A minibinder against a TAXI family TRAP transporter solute receptor

The surface covered by the binder is made largely of loops and stretches of helix. It is rich in glycine, alanine and valine, with prolines, tyrosines and small polar residues among them, so it offers both backbone groups and nonpolar side chains. It belongs to a TRAP transporter solute receptor of the TAXI family, from Pseudomonadota.

Target sequence: MMKIRTLKAFVLAGMTCFAGSVQAQNLTLASGPSGGTWYPLGAALAKIIEEEIPGTRVSVVNGVTVANILGTNAGQYDLALSLSTSNVDAIEGVGDSFPATQDNIRGIVGFYPAPYQMAVSADSDIQTISDFSGKVINPGVVGGATDVLTHAILDLNGLSYDDMDRVERLSYADASMQLKDGHLDVFCGILSVPSGAITEAALGSGVRLIPMDEESISKLKEKNGGYVSVEIPGGTYKGQDEPVPAIGMNNVLIANADLDADLVEKITRAIVENAEKLHAVNAALNNFGPDTAANGIGAELHPGAAAYFGQQ

Starting binder, 70 residues: MKRFRKYSDEDFDEAIREFYRRVDKSEDGDELFFEVVHEVAEETGLSIEEAKREFLKSMFGVKDDSVFFG

A model of the two together, with the target as the first chain:
């Protein structure tokens, strides 16, 4: 009697182990809003991962940078899109959005930069940041990344908002229209290249981008190692014929630290070795590939990502 | 004297739904997030930081600050 029951338990345990070995992997990837680049990027990443890693399913959810980092750190998300400078802030537990150190995020790849852009009408007298004195500028919403960075850049150049004629708090769409109509002197934005908002503003008489000075770029990178130097190609916008030096941050993929290292190695390989499939998502991704993928993430690489890049 | 509206949990859930409805045409979801947080702060009288905390907590279905904010 007892030996027969023991045999049944052994057989049942064997079937349980076999079923467990075929268990599907269900991952959540936090992306961005549907109208932004992150949502179709997240969808393309999910497709690549599911195609290259049998038995893996990836659910893509909407998100924003702060929520993506917090949710990834807490283990609510397995993967998330993020920004290199926000990763640094989160890991250090600094900035108004991160009241505590976020120790459980890890880097996978860096995709493309989002440069800080200072657009003026092509026929404007403004040539340098010092020329902003007495002008109408739009650094966006109070406390947003554009506002914080605009304030820091002005300060590095001996200016403050008190030196402006007016500081507007318009959406990018409204600011684009006011730049085009001549009611705004400087449009400030942290945007992928090309930007739809700046492209729209340029449809009038064209725009020029105001270059970042080398000293300001250097000082910003000292304060946050997630900043990257970017050159915006000449001809990106109507009226902007010369390349423009800029500061920016990378759009990156992060993972929860506890995500399995062998799985993350496969994910990293799948993404990097299928980079050409991401180029079709947005022109900003055109330079993403093996030579750029490990750069400017702002977080320690996940052990699985480090294993992949260490083999290259 | 400003009239402030105290938000219930359902009021925050509605603000989150409205945020996601608005993002379909946004080039920058982070900028829109701060715009919505600012609007909530103005309506409720919360500081920007308090409005942000409550908005994020509701987004994750969390009532306790210690999960995300120490």

Structures and outcomes here are computed rather than measured, each effect reflecting how two predicted interfaces compare in score.

The binder's first helix lies against target P33, N62 and V64, and the following loop reaches target Y172 and L191. Its second helix spans target T65 and the V141 loop, while its third helix and tail cover target A67, L70, S97 and P99. Each variant is made from and compared with the best design so far, called the reference.

The swaps E27→N and D30→N together reduce predicted binding. In the reference, binder E27 reaches from its loop to hydrogen-bond with the backbone of target G196 and A197, and binder D30, in the second helix, bonds to the backbone and side chain of target T65. Neutral amides may serve these sites less well, but the variant cannot be placed reliably, so its contacts are unknown.

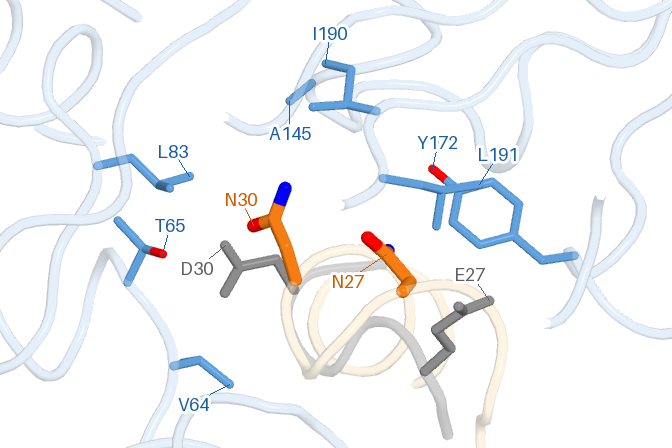
E27→N and D30→N laid onto the reference pose near target T65, Y172 and L191, with old side chains gray, new ones orange and target residues blue. In every panel, a dashed line is a polar contact in that particular model; the text goes by what most predictions agree on, which may be fewer bonds.

A variant with E27→W, R53→V and F68→Y is inferior by the score. It gives up the hydrogen-bonding carboxylate at binder position 27, replaces a third-helix arginine that grazes target P99, and adds a hydroxyl to a tail ring resting on target L70 and A74. Its binding mode is uncertain, and no single swap can be blamed.

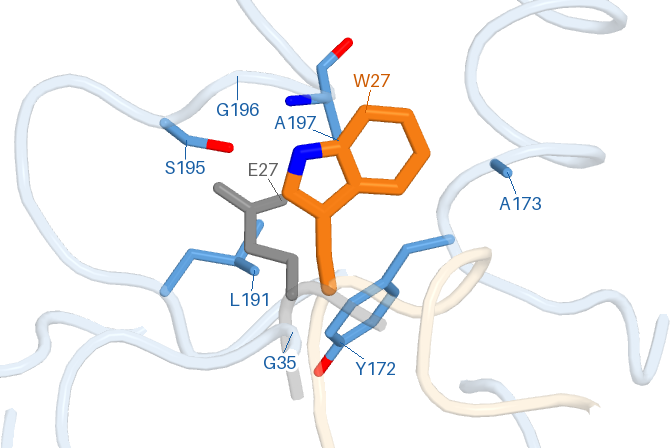
E27→W near target L191, G196 and A197.

With V23→A and K52→L, computed binding goes up sharply, and this variant becomes the reference. In the first helix, alanine keeps the valine's contact with target P33. In the third, leucine lies against target S97, where lysine made a hydrogen bond. Binder Y20 now also reaches target P33, and binder M59 meets target G63 and V64. The smaller residue at position 23 may let the binder settle closer, though the two swaps are not separated here.

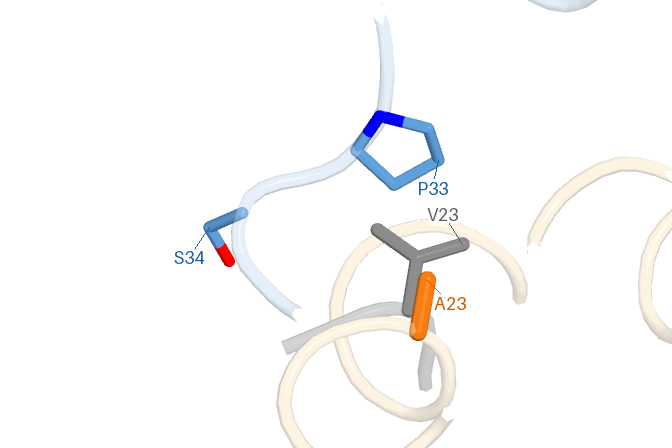
V23→A beside target P33 and S34.

Shortening two acids, E10→D and E27→D, brings a predicted loss. Position 10, in the first helix, has no lasting target contact in either form. Binder E27 touches target L191 and bonds to S195 and the backbone of G196 and A197, whereas aspartate only brushes the latter two. Binder E31 also shifts from target V141 to T146, and binder F34 loses V141, so the cost may extend beyond the swapped site.

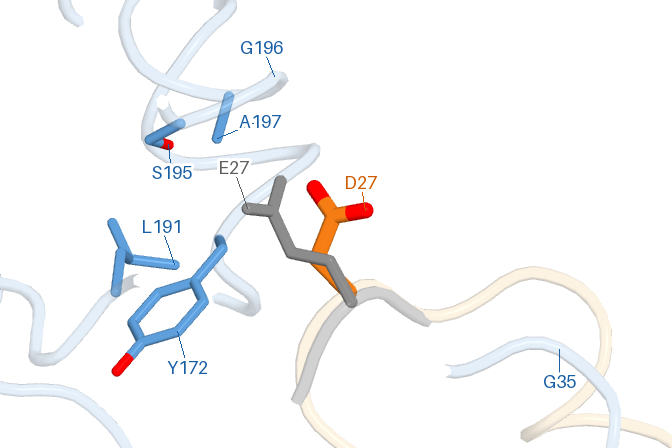
E27→D near target L191, S195, G196 and A197.

A23→N alone is expected to make a much weaker binder. Asparagine still touches target P33, but binder D28 loses its hydrogen bond to target Y172, and binder H38 leaves target V142. A larger, polar group against the proline ring probably disturbs the seating of the binder.

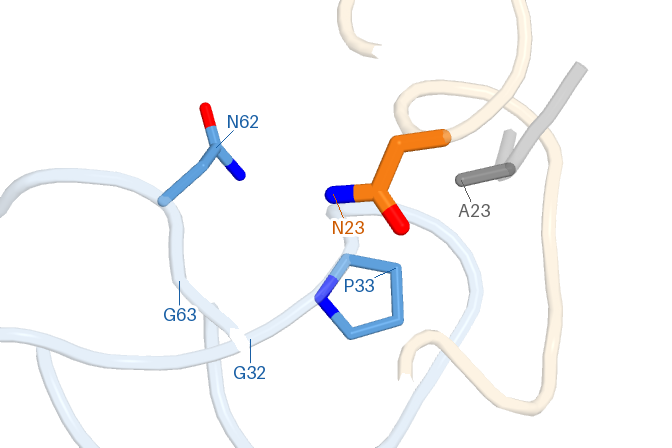
A23→N among target G32, P33, N62 and G63.

After Y20→L, D24→E and F69→Y, predicted binding is essentially unchanged, and the reference stays. Binder L20 keeps target N62 but loses P33, and E24 in the loop lacks the aspartate's hydrogen bond to target S34. In the tail, Y69 adds target A100 to the existing contact with P99. These changes may be minor or may offset one another.

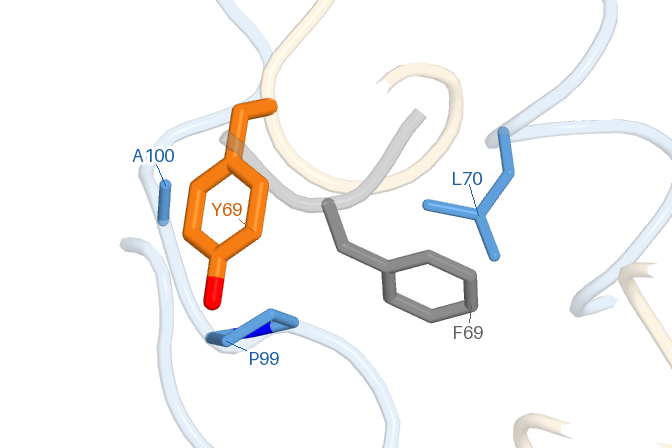
F69→Y beside target L70, P99 and A100.

Combining A23→E, E31→R and F34→W sends computed binding far down. Binder E23 no longer rests on target P33. In the second helix, R31 leaves target G140 and V141 for L170, S171 and Y172, and W34 only skims the surface where phenylalanine fitted against target V141 and G144. Added bulk and altered charge plausibly both matter, in unknown shares.

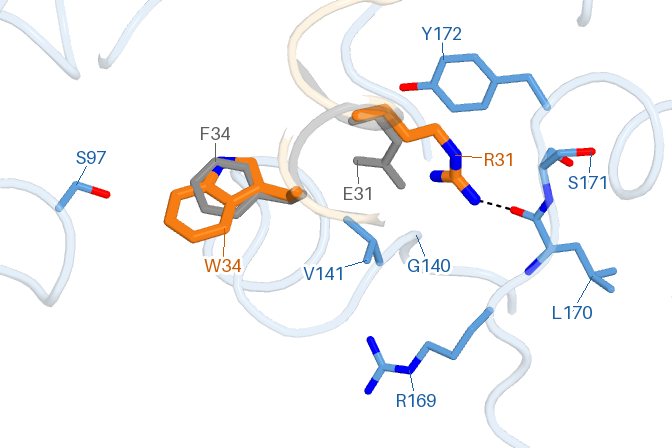
E31→R and F34→W near target G140, V141, L170 and Y172.

The pair D24→S and E27→S scores about level with the reference and is not carried forward. The serines make only glancing contacts around target G35, giving up the hydrogen bonds to target S34, S195, G196 and A197. The contacts do not explain why this costs so little, but those bonds appear dispensable in this variant.

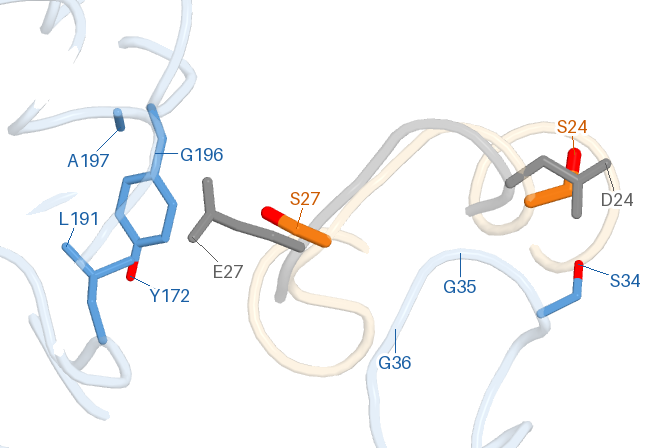
D24→S and E27→S near target S34, G35, G36 and G196.

On its own, E27→N lowers predicted binding. Asparagine retains only a faint touch on target A197. As with aspartate, binder E31 moves from target V141 to T146, and binder F34 loses V141. The serine variant shows no such move of E31, so this rearrangement may matter more than the loss of the glutamate's own bonds.

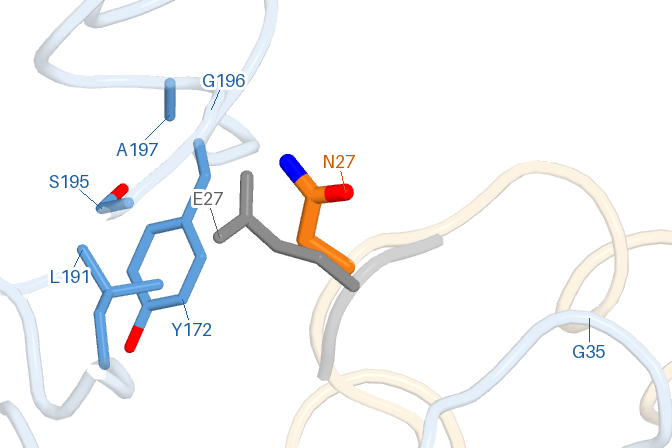
E27→N near target S195, G196 and A197.

A large predicted loss follows D28→E, D30→S and L56→F. In the reference, binder D28 bonds to target Y172, D30 bonds to target T65, and L56, in the third helix, sits against target V66 and A67. Each swap changes the reach or bulk of a contacting side chain, but with no dependable structure for the variant, the cause remains open.

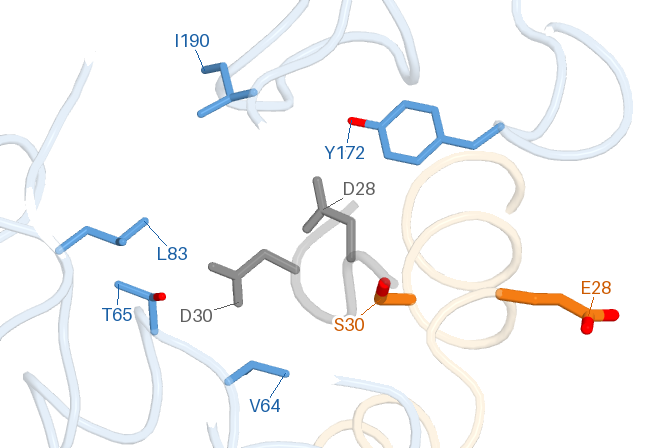
D28→E and D30→S laid onto the reference pose near target T65 and Y172.

The variant carrying Y20→F and D30→H is far inferior by the score. Binder F20 preserves the tyrosine's contacts with target P33 and N62 and adds G63. Binder H30, however, loses the hydrogen bonds to target T65 and lies against target W38, while the hold on target Y172 and V141 loosens. The histidine is the likelier cause.

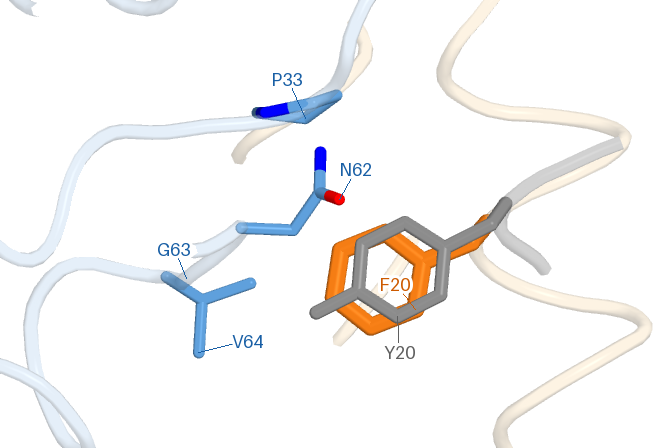
Y20→F beside target P33, N62 and G63.

When Y20→R, A23→R and G29→F are made together, predicted binding is greatly reduced. Two long cations replace residues resting on target P33, and a ring replaces a second-helix glycine lying close to target P33 and V64. Crowding is a reasonable guess, although the prediction settles on no trustworthy placement.

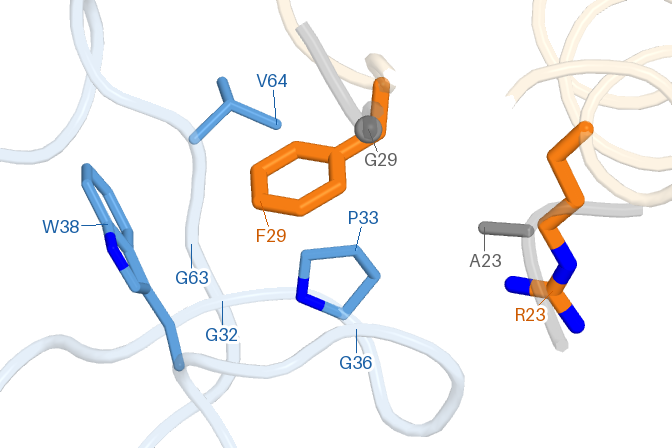
G29→F and A23→R near target P33, W38 and V64.

Trimming L52→A gives what is expected to be a weaker binder. Alanine does not keep the leucine's contact with target S97, and binder L56 loses target V66. Leucine's length seems to help support the third helix on the target.

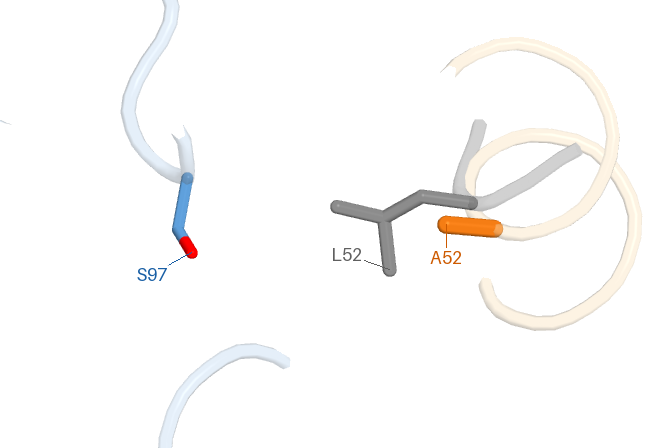
L52→A opposite target S97.

D30→E adds just one methylene group, and computed binding drops steeply. Glutamate still bonds to the backbone and side chain of target T65, but binder F34 and H38 lose target V141 and V142, respectively. Keeping those bonds with a longer side chain may push the second helix out of position. The right charge alone appears insufficient here.

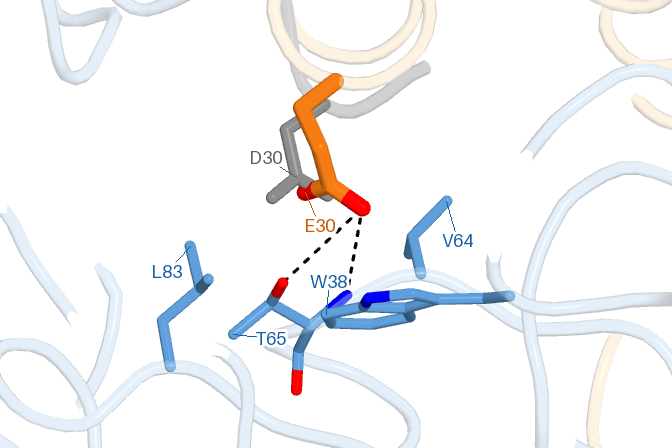
D30→E among target W38, V64, T65 and L83.

With A23→I and D30→L, the predicted loss is large. Isoleucine adds branched bulk beside target P33, and leucine's side chain cannot hydrogen-bond to target T65. The variant has no well-defined position on the target, but the result agrees with the single swaps at both sites.

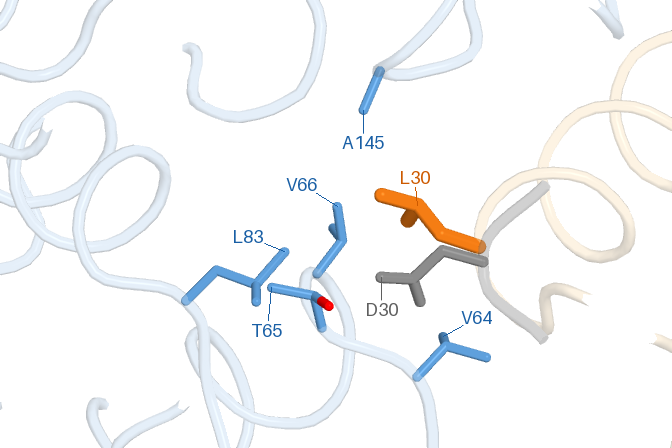
D30→L near target V64, T65 and V66.

The third-helix swap F60→L improves predicted binding and enters the reference. Phenylalanine lies across target A67, L70, G71 and Y77. Leucine keeps A67 and Y77 and adds target Q76, to which the binder backbone now makes a hydrogen bond. The smaller nonpolar side chain may allow the backbone a closer approach.

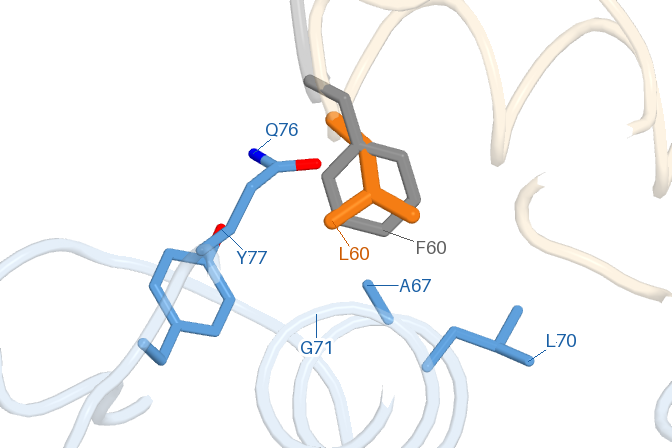
F60→L beside target A67, Q76 and Y77.

Together, F34→M, F55→L and G70→N yield a predicted gain, and all three are kept. Binder M34 holds target V141 but no longer G144. Position 55, in the third helix, makes no persistent target contact before or after, and the terminal N70 lightly touches target T101 and D103 as well as the N73 that glycine approached. Flexible methionine may suit the V141 loop, but the contacts do not clearly account for the gain or assign it to one swap.

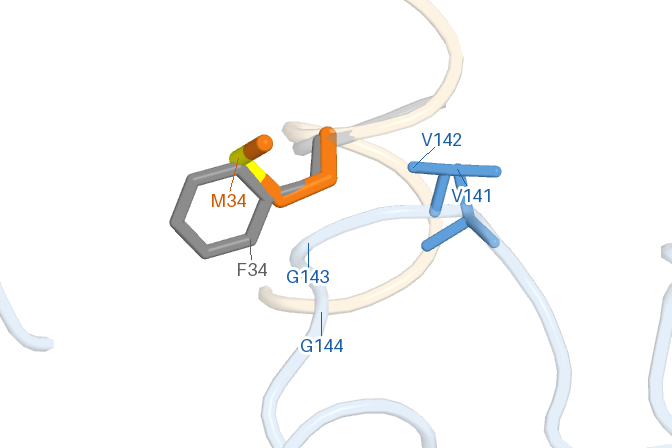
F34→M against target V141, V142, G143 and G144.

The best design overall carries V23→A, F34→M, K52→L, F55→L, F60→L and G70→N. It is far superior to the start by the score, and its interface is predicted with confidence.

Final sequence: MKRFRKYSDEDFDEAIREFYRRADKSEDGDELFMEVVHEVAEETGLSIEEALRELLKSMLGVKDDSVFFN

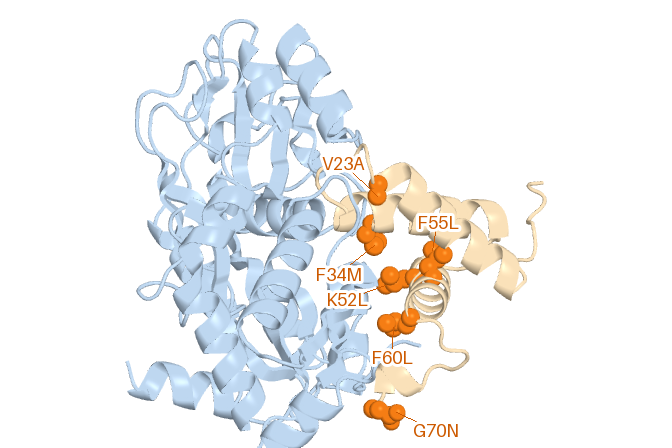
The final complex, with the target pale blue, the binder pale orange and the side chains that differ from the start as orange spheres.

The predictions favor a binder with closely matched side-chain sizes at two sites: aspartate at position 30, hydrogen-bonded to target T65, and alanine at 23, against target P33. Around them, binder D28 meets target Y172, and binder E31, M34 and H38 hold the loop at target V141 and V142, where contacts slip in many lower-scoring variants. At binder position 27, glutamate is preferred to aspartate or asparagine, though serine is tolerated alongside D24→S. Along the third helix the predictions favor leucine, at 52 against target S97 and at 60 against target A67 and Y77, with binder L56 between them. They weigh against larger or polar residues at 23, a longer side chain or loss of the acid at 30, and shortening 52 to alanine.